# Nanobody substitutions against a bacterial transcriptional regulator

The target is a putative two-component transcriptional regulator from bacteria.

Target sequence, possibly a single domain: MGGVVFDTRHGRATVDGVPVDLTSQEVAVLSYLIHNTGRLISRTELSEHIYEYDGDRDSNTIAVFINRLRKKLGPDLIQTVRGRGYMIDAA

Starting nanobody, numbered sequentially like the target: QVQLVESGGGLVQAGGSLRLSCAASGSTSSIKFMGWYRQAPGKQRELVAAIINGYLTFYADSVKGRFTLSRDNAKNTVYLQMNSLKPEDTAVYYCNVRSGGDYWGQGTQVTVSS

A model of the two together, with the target as the first chain:
């Protein structure tokens, strides 16, 4: 079991077996992208998901959550698609 | 294409264990996703566990801590070890592999009694 392991319930991941804590917003973003693997998800769609999950106005700063996920879990985890959004590519 | 051979399903009592396997063959040089979905009668298919892009492993909330996904890269085979099985785990389990295309196994029945 190498690389990144993600468990949605307790906001925990491991990177090469080492625990990494994720915030509720980070869990929500990552979980949504994983469940929609291969689909481009706009910032608006992600923001609406985060707002519903947490209710915080900070849901408007999706790029911050994406950058935090990349710093915590790896730079290649989530792809930015030029112009409009993010995805986990599996095609 | 890609051909998938699934095995390991069956009937087991609650608390028991099963190990599913899914071997991919054919045009497998760019596998980007190997994982398991399940579908109980009358319910939508749900993602259970997957290895994504060779390094990201995901577990659904309903199975974490009980199921372990592993991969044998030399054999292009993914295994789902299912422990502490519950009647709620009863479903048809489908292997899904994405490698330039989207390929599905025929499904294997898992039935957890008691």
């Amino acid at each position: 079991m190498g690389g990144v392991v993600f468990d949605t319930r307790h906001g925990r991941a491991t990177v090469d077996g080492v625990p990494v804590d994720l915030t509720s917003q980070e869990v929500a973003v990552l979980s949504y992208l994983i469940h929609n693997t291969g689909r481009l998800i706009s910032r608006t769609e992600l923001s609406e998901h985060i707002y519903e999950y947490d209710g915080d106005r900070d849901s408007n700063t999706i790029a911050v959550f994406i950058n935090r996920l990349r710093k915590k879990l790896g730079p290649d985890l989530i792809q930015t698609v030029r112009g409009r959004g993010y995805m986990i590519d599996a095609a | 294409q890609v051909q998938l051979v699934e095995s390991g399903g069956g009937l087991v009592q609650a608390g028991g264990s099963l190990r599913l396997s899914c071997a991919a063959s054919g045009s497998t040089s760019s596998i980007k996703f190997m994982g398991w979905y399940r579908q109980a009668p009358g319910k939508q298919r749900e993602l259970v566990a997957a290895i994504i892009n060779g390094y990201l492993t995901f577990y659904a909330d309903s199975v974490k801590g009980r199921f372990t996904l592993s991969r044998d890269n030399a054999k292009n085979t993914v295994y789902l070890q299912m422990n502490s099985l519950k009647p709620e785990d009863t479903a048809v389990y489908y292997c899904n592999v994405r490698s330039g295309g989207d390929y599905w196994g025929q499904g294997t029945q898992v039935t957890v009694s008691s």

All structures and binding effects here come from computation, and none has been measured.

## CDR2 and the target's N-terminal strand

What do Ile52Val and Thr57Met do to the starting nanobody? Predicted affinity decreases sharply. Originally, the binder's Ile52 rests against target Ile34, while Thr57 pairs its backbone with target Val4 and Phe6, much like a neighboring strand in a sheet. The variant cannot be placed reliably on the target, so its contacts offer no explanation.

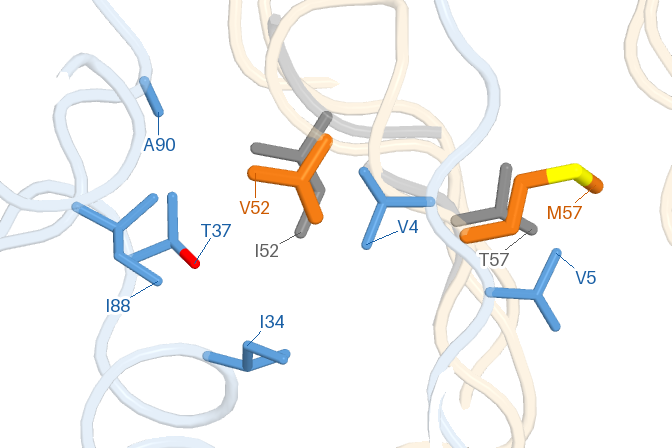
Thr57Met and Ile52Val near target Val4, Val5 and Ile34, with old side chains gray, new ones orange and target residues blue. Each close-up shows one of several predicted models, with close polar atoms joined by dashes; the text goes by what most predictions agree on, which may be fewer bonds.

How does the starting design take Tyr55Arg, Thr57Ile and Phe58Tyr? Its predicted affinity decreases, and no dependable binding arrangement emerges. The binder's Tyr55 normally lies against target Val4 and Leu77, and its Phe58 against Phe6, Ile34 and His35. Adding a charge and a hydroxyl may suit these largely nonpolar surfaces poorly.

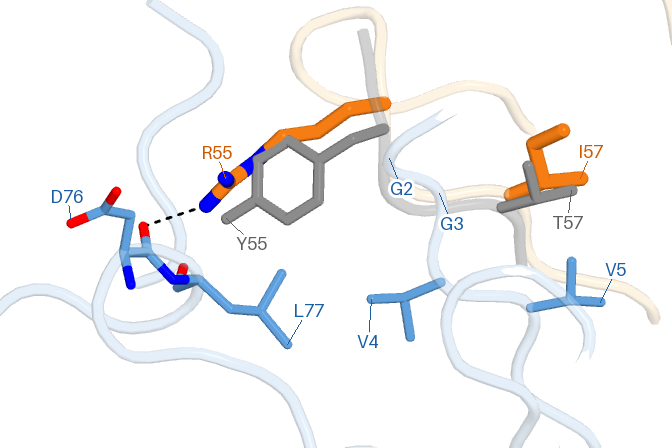
Tyr55Arg and Thr57Ile beside target Val4, Val5, Asp76 and Leu77.

What about Ile52Tyr, Asn53Ile and Tyr59Ile? The decrease in predicted affinity is large, and the structure of the complex is uncertain. The binder's Asn53 donates a hydrogen bond to the backbone of target Asp89, which an isoleucine side chain cannot do. Tyrosine might also crowd target Ile34, and the rings and chains changed here cannot be judged separately.

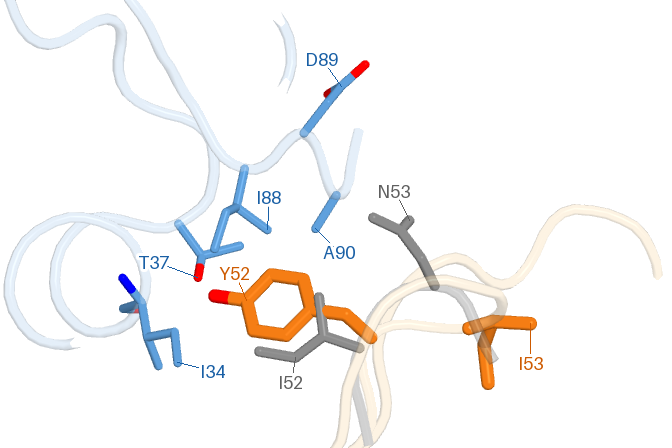
Ile52Tyr and Asn53Ile laid onto the earlier design's pose, near target Ile34, Ile88 and Asp89.

Where do Thr57Val and Phe58Leu lead? To a large decrease in predicted affinity, without a trustworthy model of the complex. Valine is about the size of threonine, whereas leucine gives up the flat ring that meets target Phe6, Ile34 and His35. The missing ring is a plausible cause, though unproven.

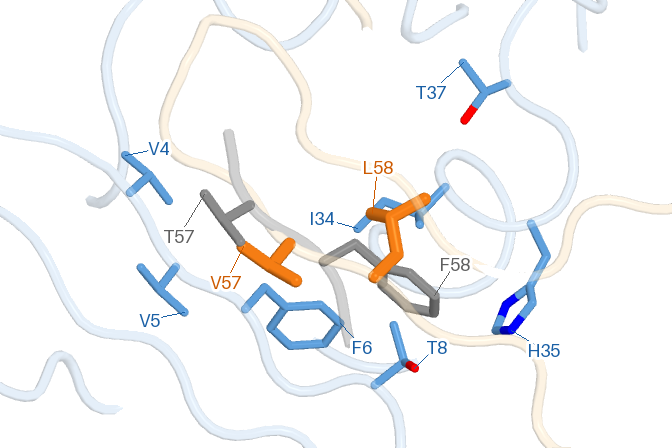
Phe58Leu and Thr57Val with target Val5, Phe6, Ile34 and His35.

What happens with Ile52Val, Asn53Arg and Thr57Met together? Predicted affinity increases, and this becomes the working design. The binder's Arg53 keeps the hydrogen bond to the target's Asp89 backbone, adds one to the Asp76 backbone and lies along Leu77 and Ile88. Arginine suits such a site, with a long stem for packing and a tip that donates hydrogen bonds in several directions.

The binder's Val52 now touches target Ile88 as well as Ile34, and Met57 preserves the strand pairing. Elsewhere, binder Leu47 meets target His35 and Asp61 forms a salt bridge with target Arg9, although Lys32 and Tyr55 give up some hydrogen bonds. Since Ile52Val and Thr57Met alone fared badly, Asn53Arg makes the difference in this combination.

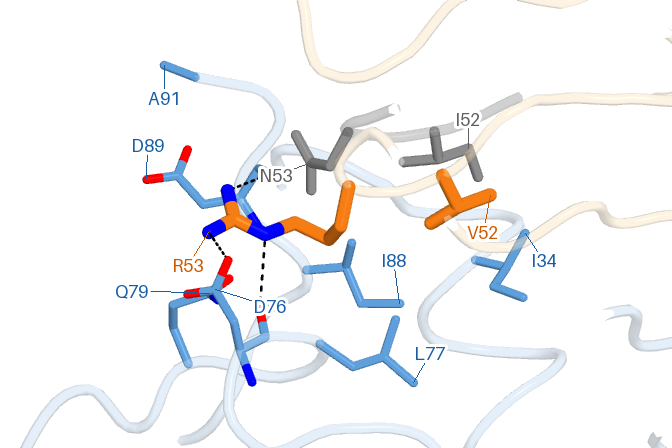
Asn53Arg and Ile52Val among target Ile34, Asp76, Leu77, Ile88 and Asp89.

## The three loops and the target's C-terminal tail

How does the working design respond to Tyr55Val, Phe58Tyr and Arg98Val? Predicted affinity decreases steeply, leaving no credible docked structure. Valine shortens both the binder's Tyr55, which hydrogen-bonds to the backbone of target Leu73, and its Arg98, which contacts target Thr37 and Ala90. Lost reach could matter, as could the new hydroxyl at 58.

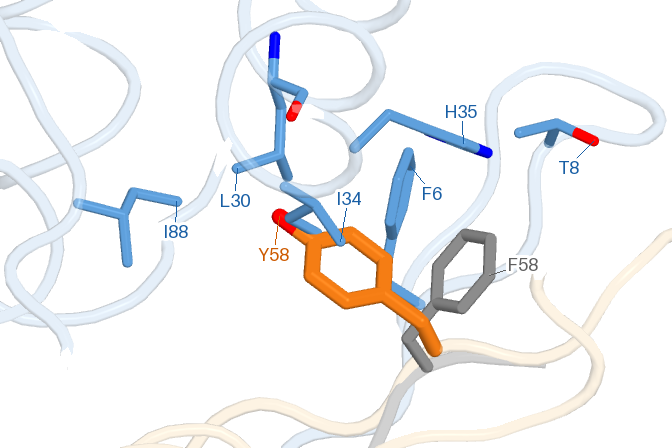
Phe58Tyr laid onto the earlier design's pose, near target Phe6, Ile34 and His35.

What comes of Ser30Gly, Gly100Pro and Asp102Gly? An increase in predicted affinity, so all three are carried forward. Binder position 30 only grazes target Ala90 and Ala91, and neither Pro100 nor Gly102 makes a lasting contact. The binder's Phe33 gains packing against target Ala90, and Arg53 against Asp89. Altered loop shape may be responsible, but direct contacts at the substituted sites do not explain the gain.

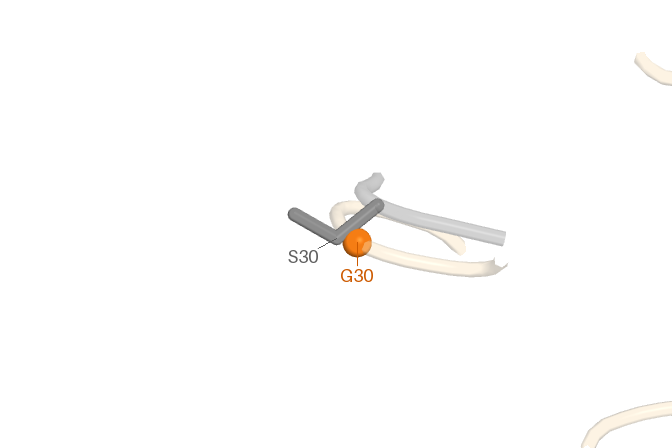
Ser30Gly, with no target residue close enough to be drawn.

And Arg98Leu with Ser99Gly, in CDR3? Predicted affinity increases again, and the working design takes on both. The binder's Leu98 sits against target Ala90 as arginine did, while position 99 trades a faint touch on Ala90 for one on Thr37. An uncharged side chain may be a better neighbor for alanine's methyl group, but the contacts hardly change and the pair shares the credit.

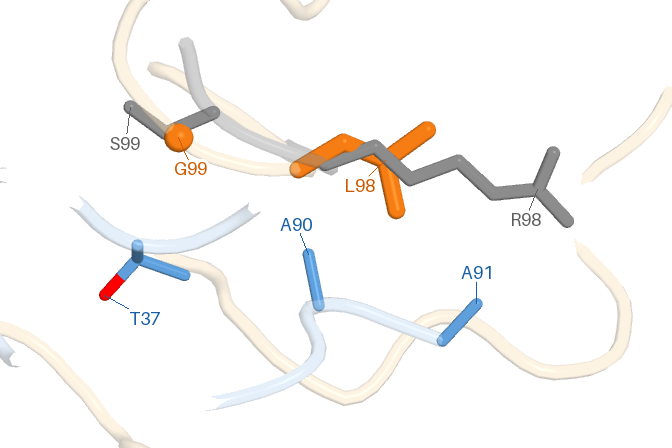
Arg98Leu and Ser99Gly near target Thr37, Ala90 and Ala91.

What is the effect of Phe33Val and Tyr59Phe? Predicted affinity decreases greatly, and the binder's placement is unresolved. In the working design, Phe33 spans target Thr37 and Ala90 and forms a backbone hydrogen bond with Ala90. Valine may be too short to cover that surface. Tyr59Phe removes just a hydroxyl and looks the milder change.

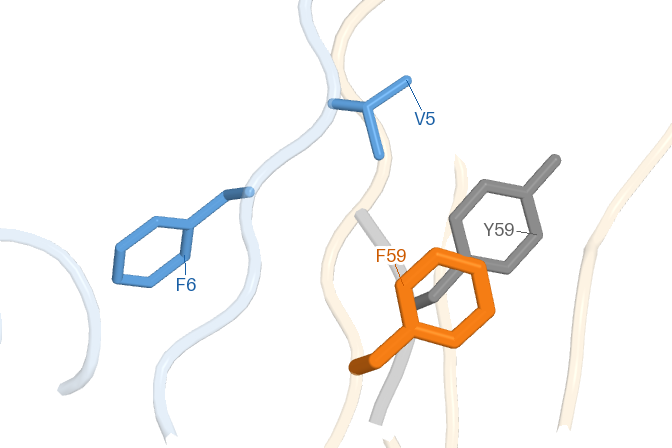
Tyr59Phe beside target Val5 and Phe6.

## CDR1 and the two ends of the CDR2 contact

What follows from Gly30Pro, Phe58His and Tyr59Trp? A large decrease in predicted affinity, with no reliable complex to inspect. The binder's Phe58 nestles among target Phe6, Thr8, Ile34 and His35, where the smaller, more polar histidine may fit less well. Proline's rigidity and tryptophan's bulk could also contribute.

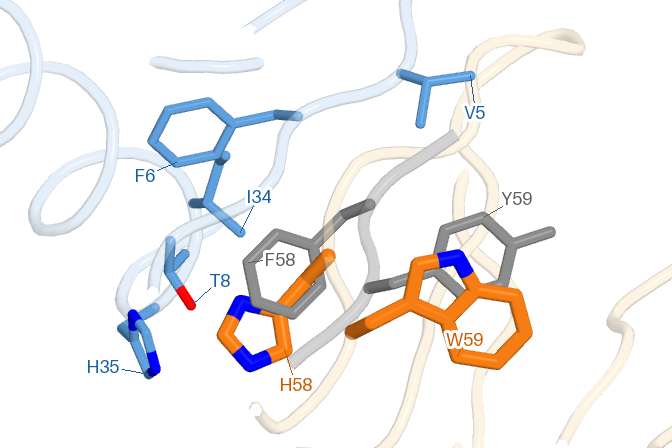
Phe58His and Tyr59Trp with target Val5, Phe6, Thr8, Ile34 and His35.

How do Gly30Ile, Lys32Gln and Arg53His fare? Predicted affinity decreases substantially. The binder's Ile30 and Gln32 make no stable contact, whereas Lys32 lay against target Ala90 and Ala91 and bonded to the Ala90 backbone. His53 reaches target Asp76 and Leu77 but lacks arginine's contacts with Gln79, Ile88, Asp89 and Ala91. Binder Phe33 also loses its hydrogen bond to Ala90, suggesting a looser hold on the target's tail.

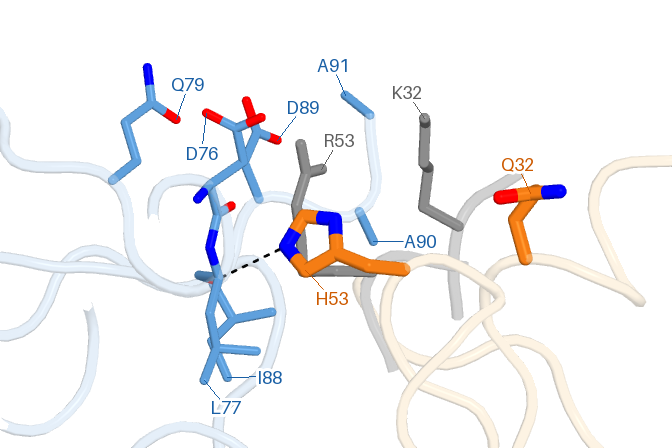
Arg53His and Lys32Gln near target Asp76, Leu77, Asp89, Ala90 and Ala91.

What do Gly30Leu and Tyr59Asn bring? Predicted affinity is essentially unchanged, and the working design stays as it is. The binder's Leu30 merely brushes the target's tail, as glycine did. Asn59 loses tyrosine's packing on target Val5 but retains the backbone hydrogen bond with Phe6, which suggests that the ring is dispensable here.

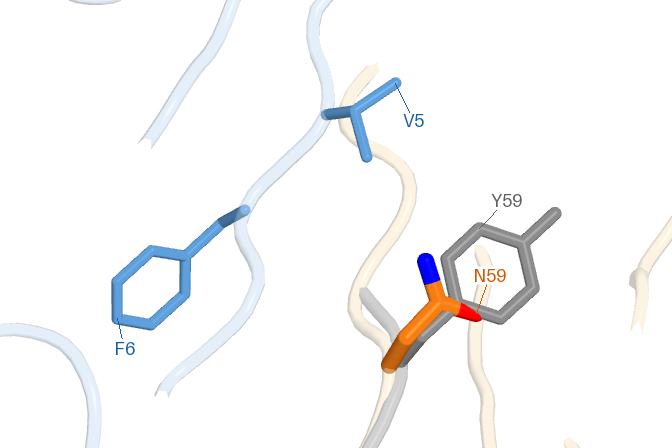
Tyr59Asn next to target Val5 and Phe6.

What happens under Phe33Ser, Arg53Lys and Tyr59Asp? Predicted affinity decreases markedly, and the model settles on no convincing arrangement. Serine removes the binder's ring from target Thr37 and Ala90, while lysine keeps arginine's charge without its broad hydrogen-bonding tip. Aspartate also puts a charge near target Val5. Any of these could be costly.

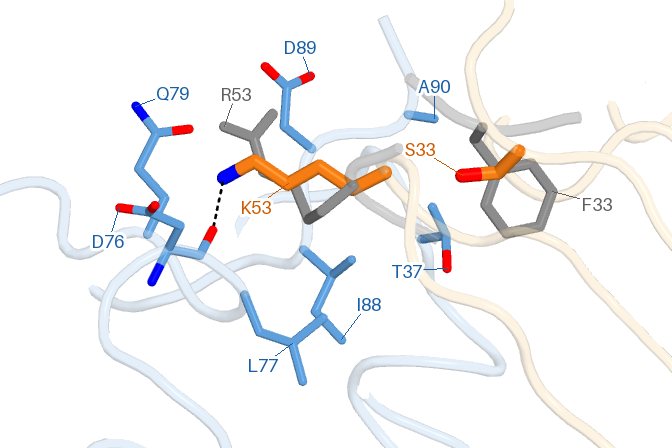
Arg53Lys and Phe33Ser near target Thr37, Asp76, Asp89 and Ala90.

What about Phe33Met with Leu98Val? Here predicted affinity decreases by a wide margin, and the bound structure is in doubt. Both original binder residues lean on target Ala90. The replacements are still hydrophobic, but methionine is flexible and valine is short, so shape may matter as well as greasiness.

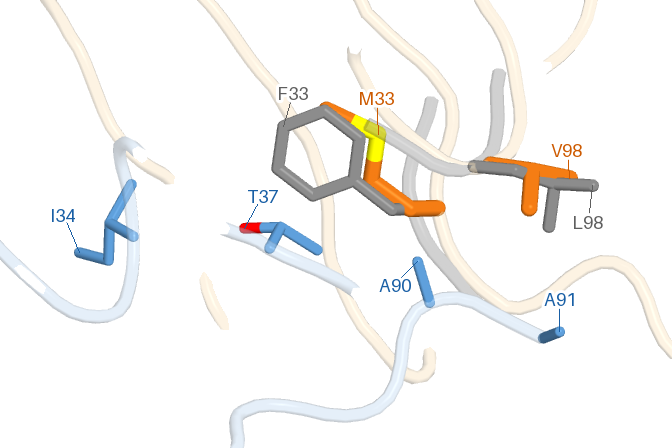
Phe33Met and Leu98Val around target Thr37, Ala90 and Ala91.

## The target's strand and its surrounding loops

Where do Arg53Lys, Phe58Leu and Tyr59Ile leave the design? With a large decrease in predicted affinity. The binder's Lys53 forms a salt bridge with target Asp89 but lacks arginine's hydrogen bonds to the Asp89 and Ala91 backbones and its packing on Gln79 and Ile88. Leu58 loses target His35, while Ile59 still pairs with the target's backbone. Binder Leu47 and Val52 lose their packing too, and the new salt bridge apparently cannot compensate.

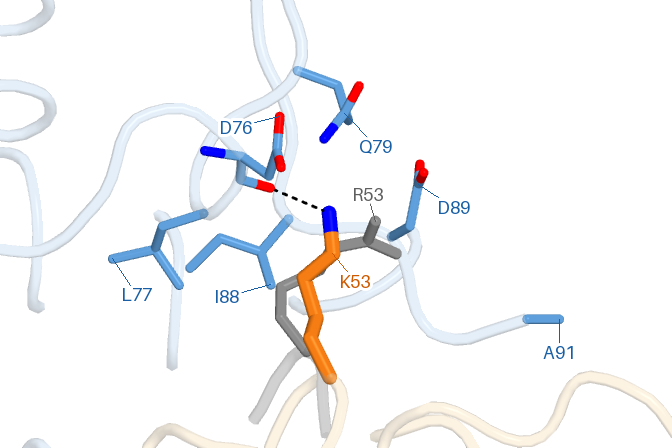
Arg53Lys among target Asp76, Leu77, Gln79, Ile88, Asp89 and Ala91.

What results from Met57Ile and Phe58Asn? Predicted affinity decreases heavily. The binder's Ile57 maintains the backbone pairing with target Val4 and Phe6 but no longer rests on Val5. Asn58 touches target Phe6 and Ile34 while losing Thr8 and His35. Backbone pairing seems insufficient without the side-chain packing around it.

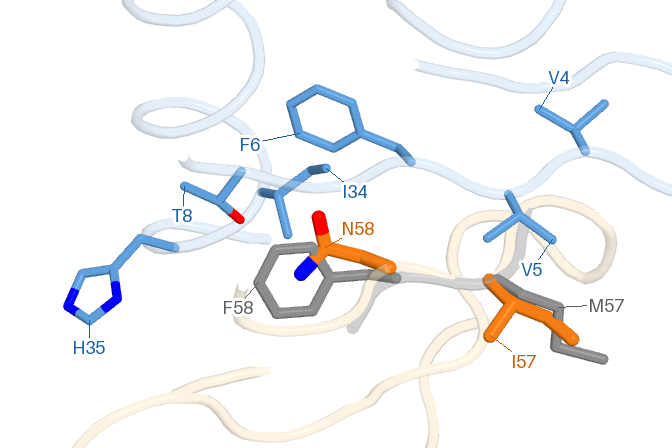
Phe58Asn and Met57Ile near target Val5, Phe6, Thr8, Ile34 and His35.

How do Ile31Val, Tyr59Met and Pro100His play out? Predicted affinity decreases. The binder's His100 gains a backbone hydrogen bond with target Thr37 and contacts Gly38 and Arg39, where proline only skimmed the surface. Val31 remains marginal. Met59, however, loses both the packing on target Val5 and the backbone bond with Phe6. Since asparagine kept that bond at no apparent overall cost, its loss may be what outweighs the new contacts.

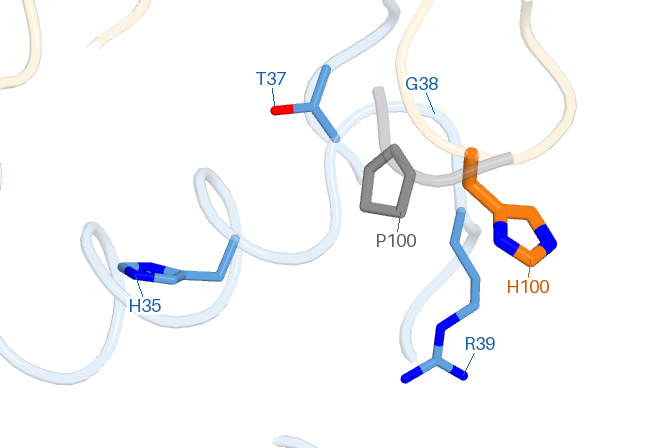
Pro100His beside target His35, Thr37, Gly38 and Arg39.

What do Phe33Ser, Arg53Lys and Tyr55Ser do? They produce a large decrease in predicted affinity. The binder's Ser33 hydrogen-bonds to the target's Ala90 backbone but loses the ring's packing, and Lys53 no longer reaches Gln79 or Ala91. Ser55 hardly meets the target, whereas tyrosine lay against Met1, Val4 and Leu77 and bonded to the Leu73 backbone. Small polar residues probably leave these surfaces poorly covered.

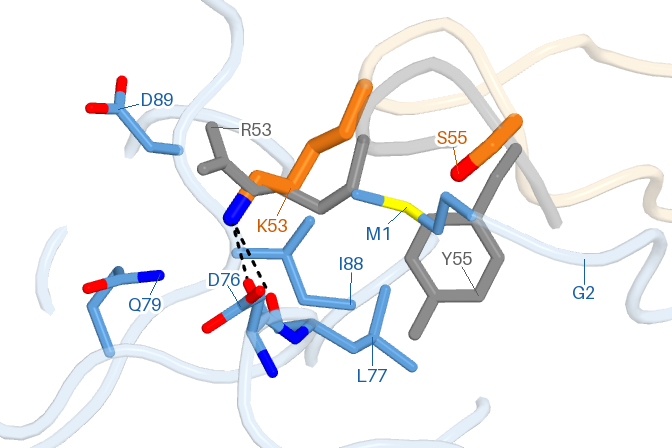
Arg53Lys and Tyr55Ser near target Met1, Asp76, Leu77 and Asp89.

## What this target asks of a binder

The best design carries Ser30Gly, Ile52Val, Asn53Arg, Thr57Met, Arg98Leu, Ser99Gly, Gly100Pro and Asp102Gly. Its interface is modelled with confidence, and its predicted affinity is far above that of the starting nanobody.

Its sequence: QVQLVESGGGLVQAGGSLRLSCAASGSTSGIKFMGWYRQAPGKQRELVAAIVRGYLMFYADSVKGRFTLSRDNAKNTVYLQMNSLKPEDTAVYYCNVLGPGGYWGQGTQVTVSS

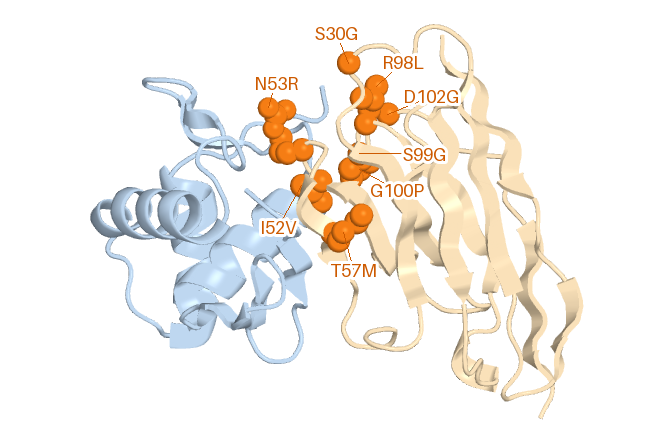
The final complex, with the target pale blue, the binder pale orange and side chains that differ from the start as orange spheres.

The predictions favor a CDR2 whose backbone pairs with target Val4 and Phe6 through binder positions 57 and 59. Methionine at 57 adds packing on target Val5, and 59 can be tyrosine or asparagine. The clearest preference is for arginine at binder position 53, bonding to the backbones of target Asp76, Asp89 and Ala91 while lying across Leu77 and Ile88.

Around these, the predictions favor hydrophobic cover: the binder's Phe58 against target Phe6, Ile34 and His35, Tyr55 and Leu56 against Val4 and Leu77, and Val52 against Ile34 and Ile88. Binder Lys32, Phe33 and Leu98 hold the target's tail at Ala90.

They argue against lysine or histidine at binder position 53, valine at 98, and replacing the rings at 33, 55 or 58. Each of those changes came with others, so the warnings rest on combinations, but every design containing one has lower predicted affinity.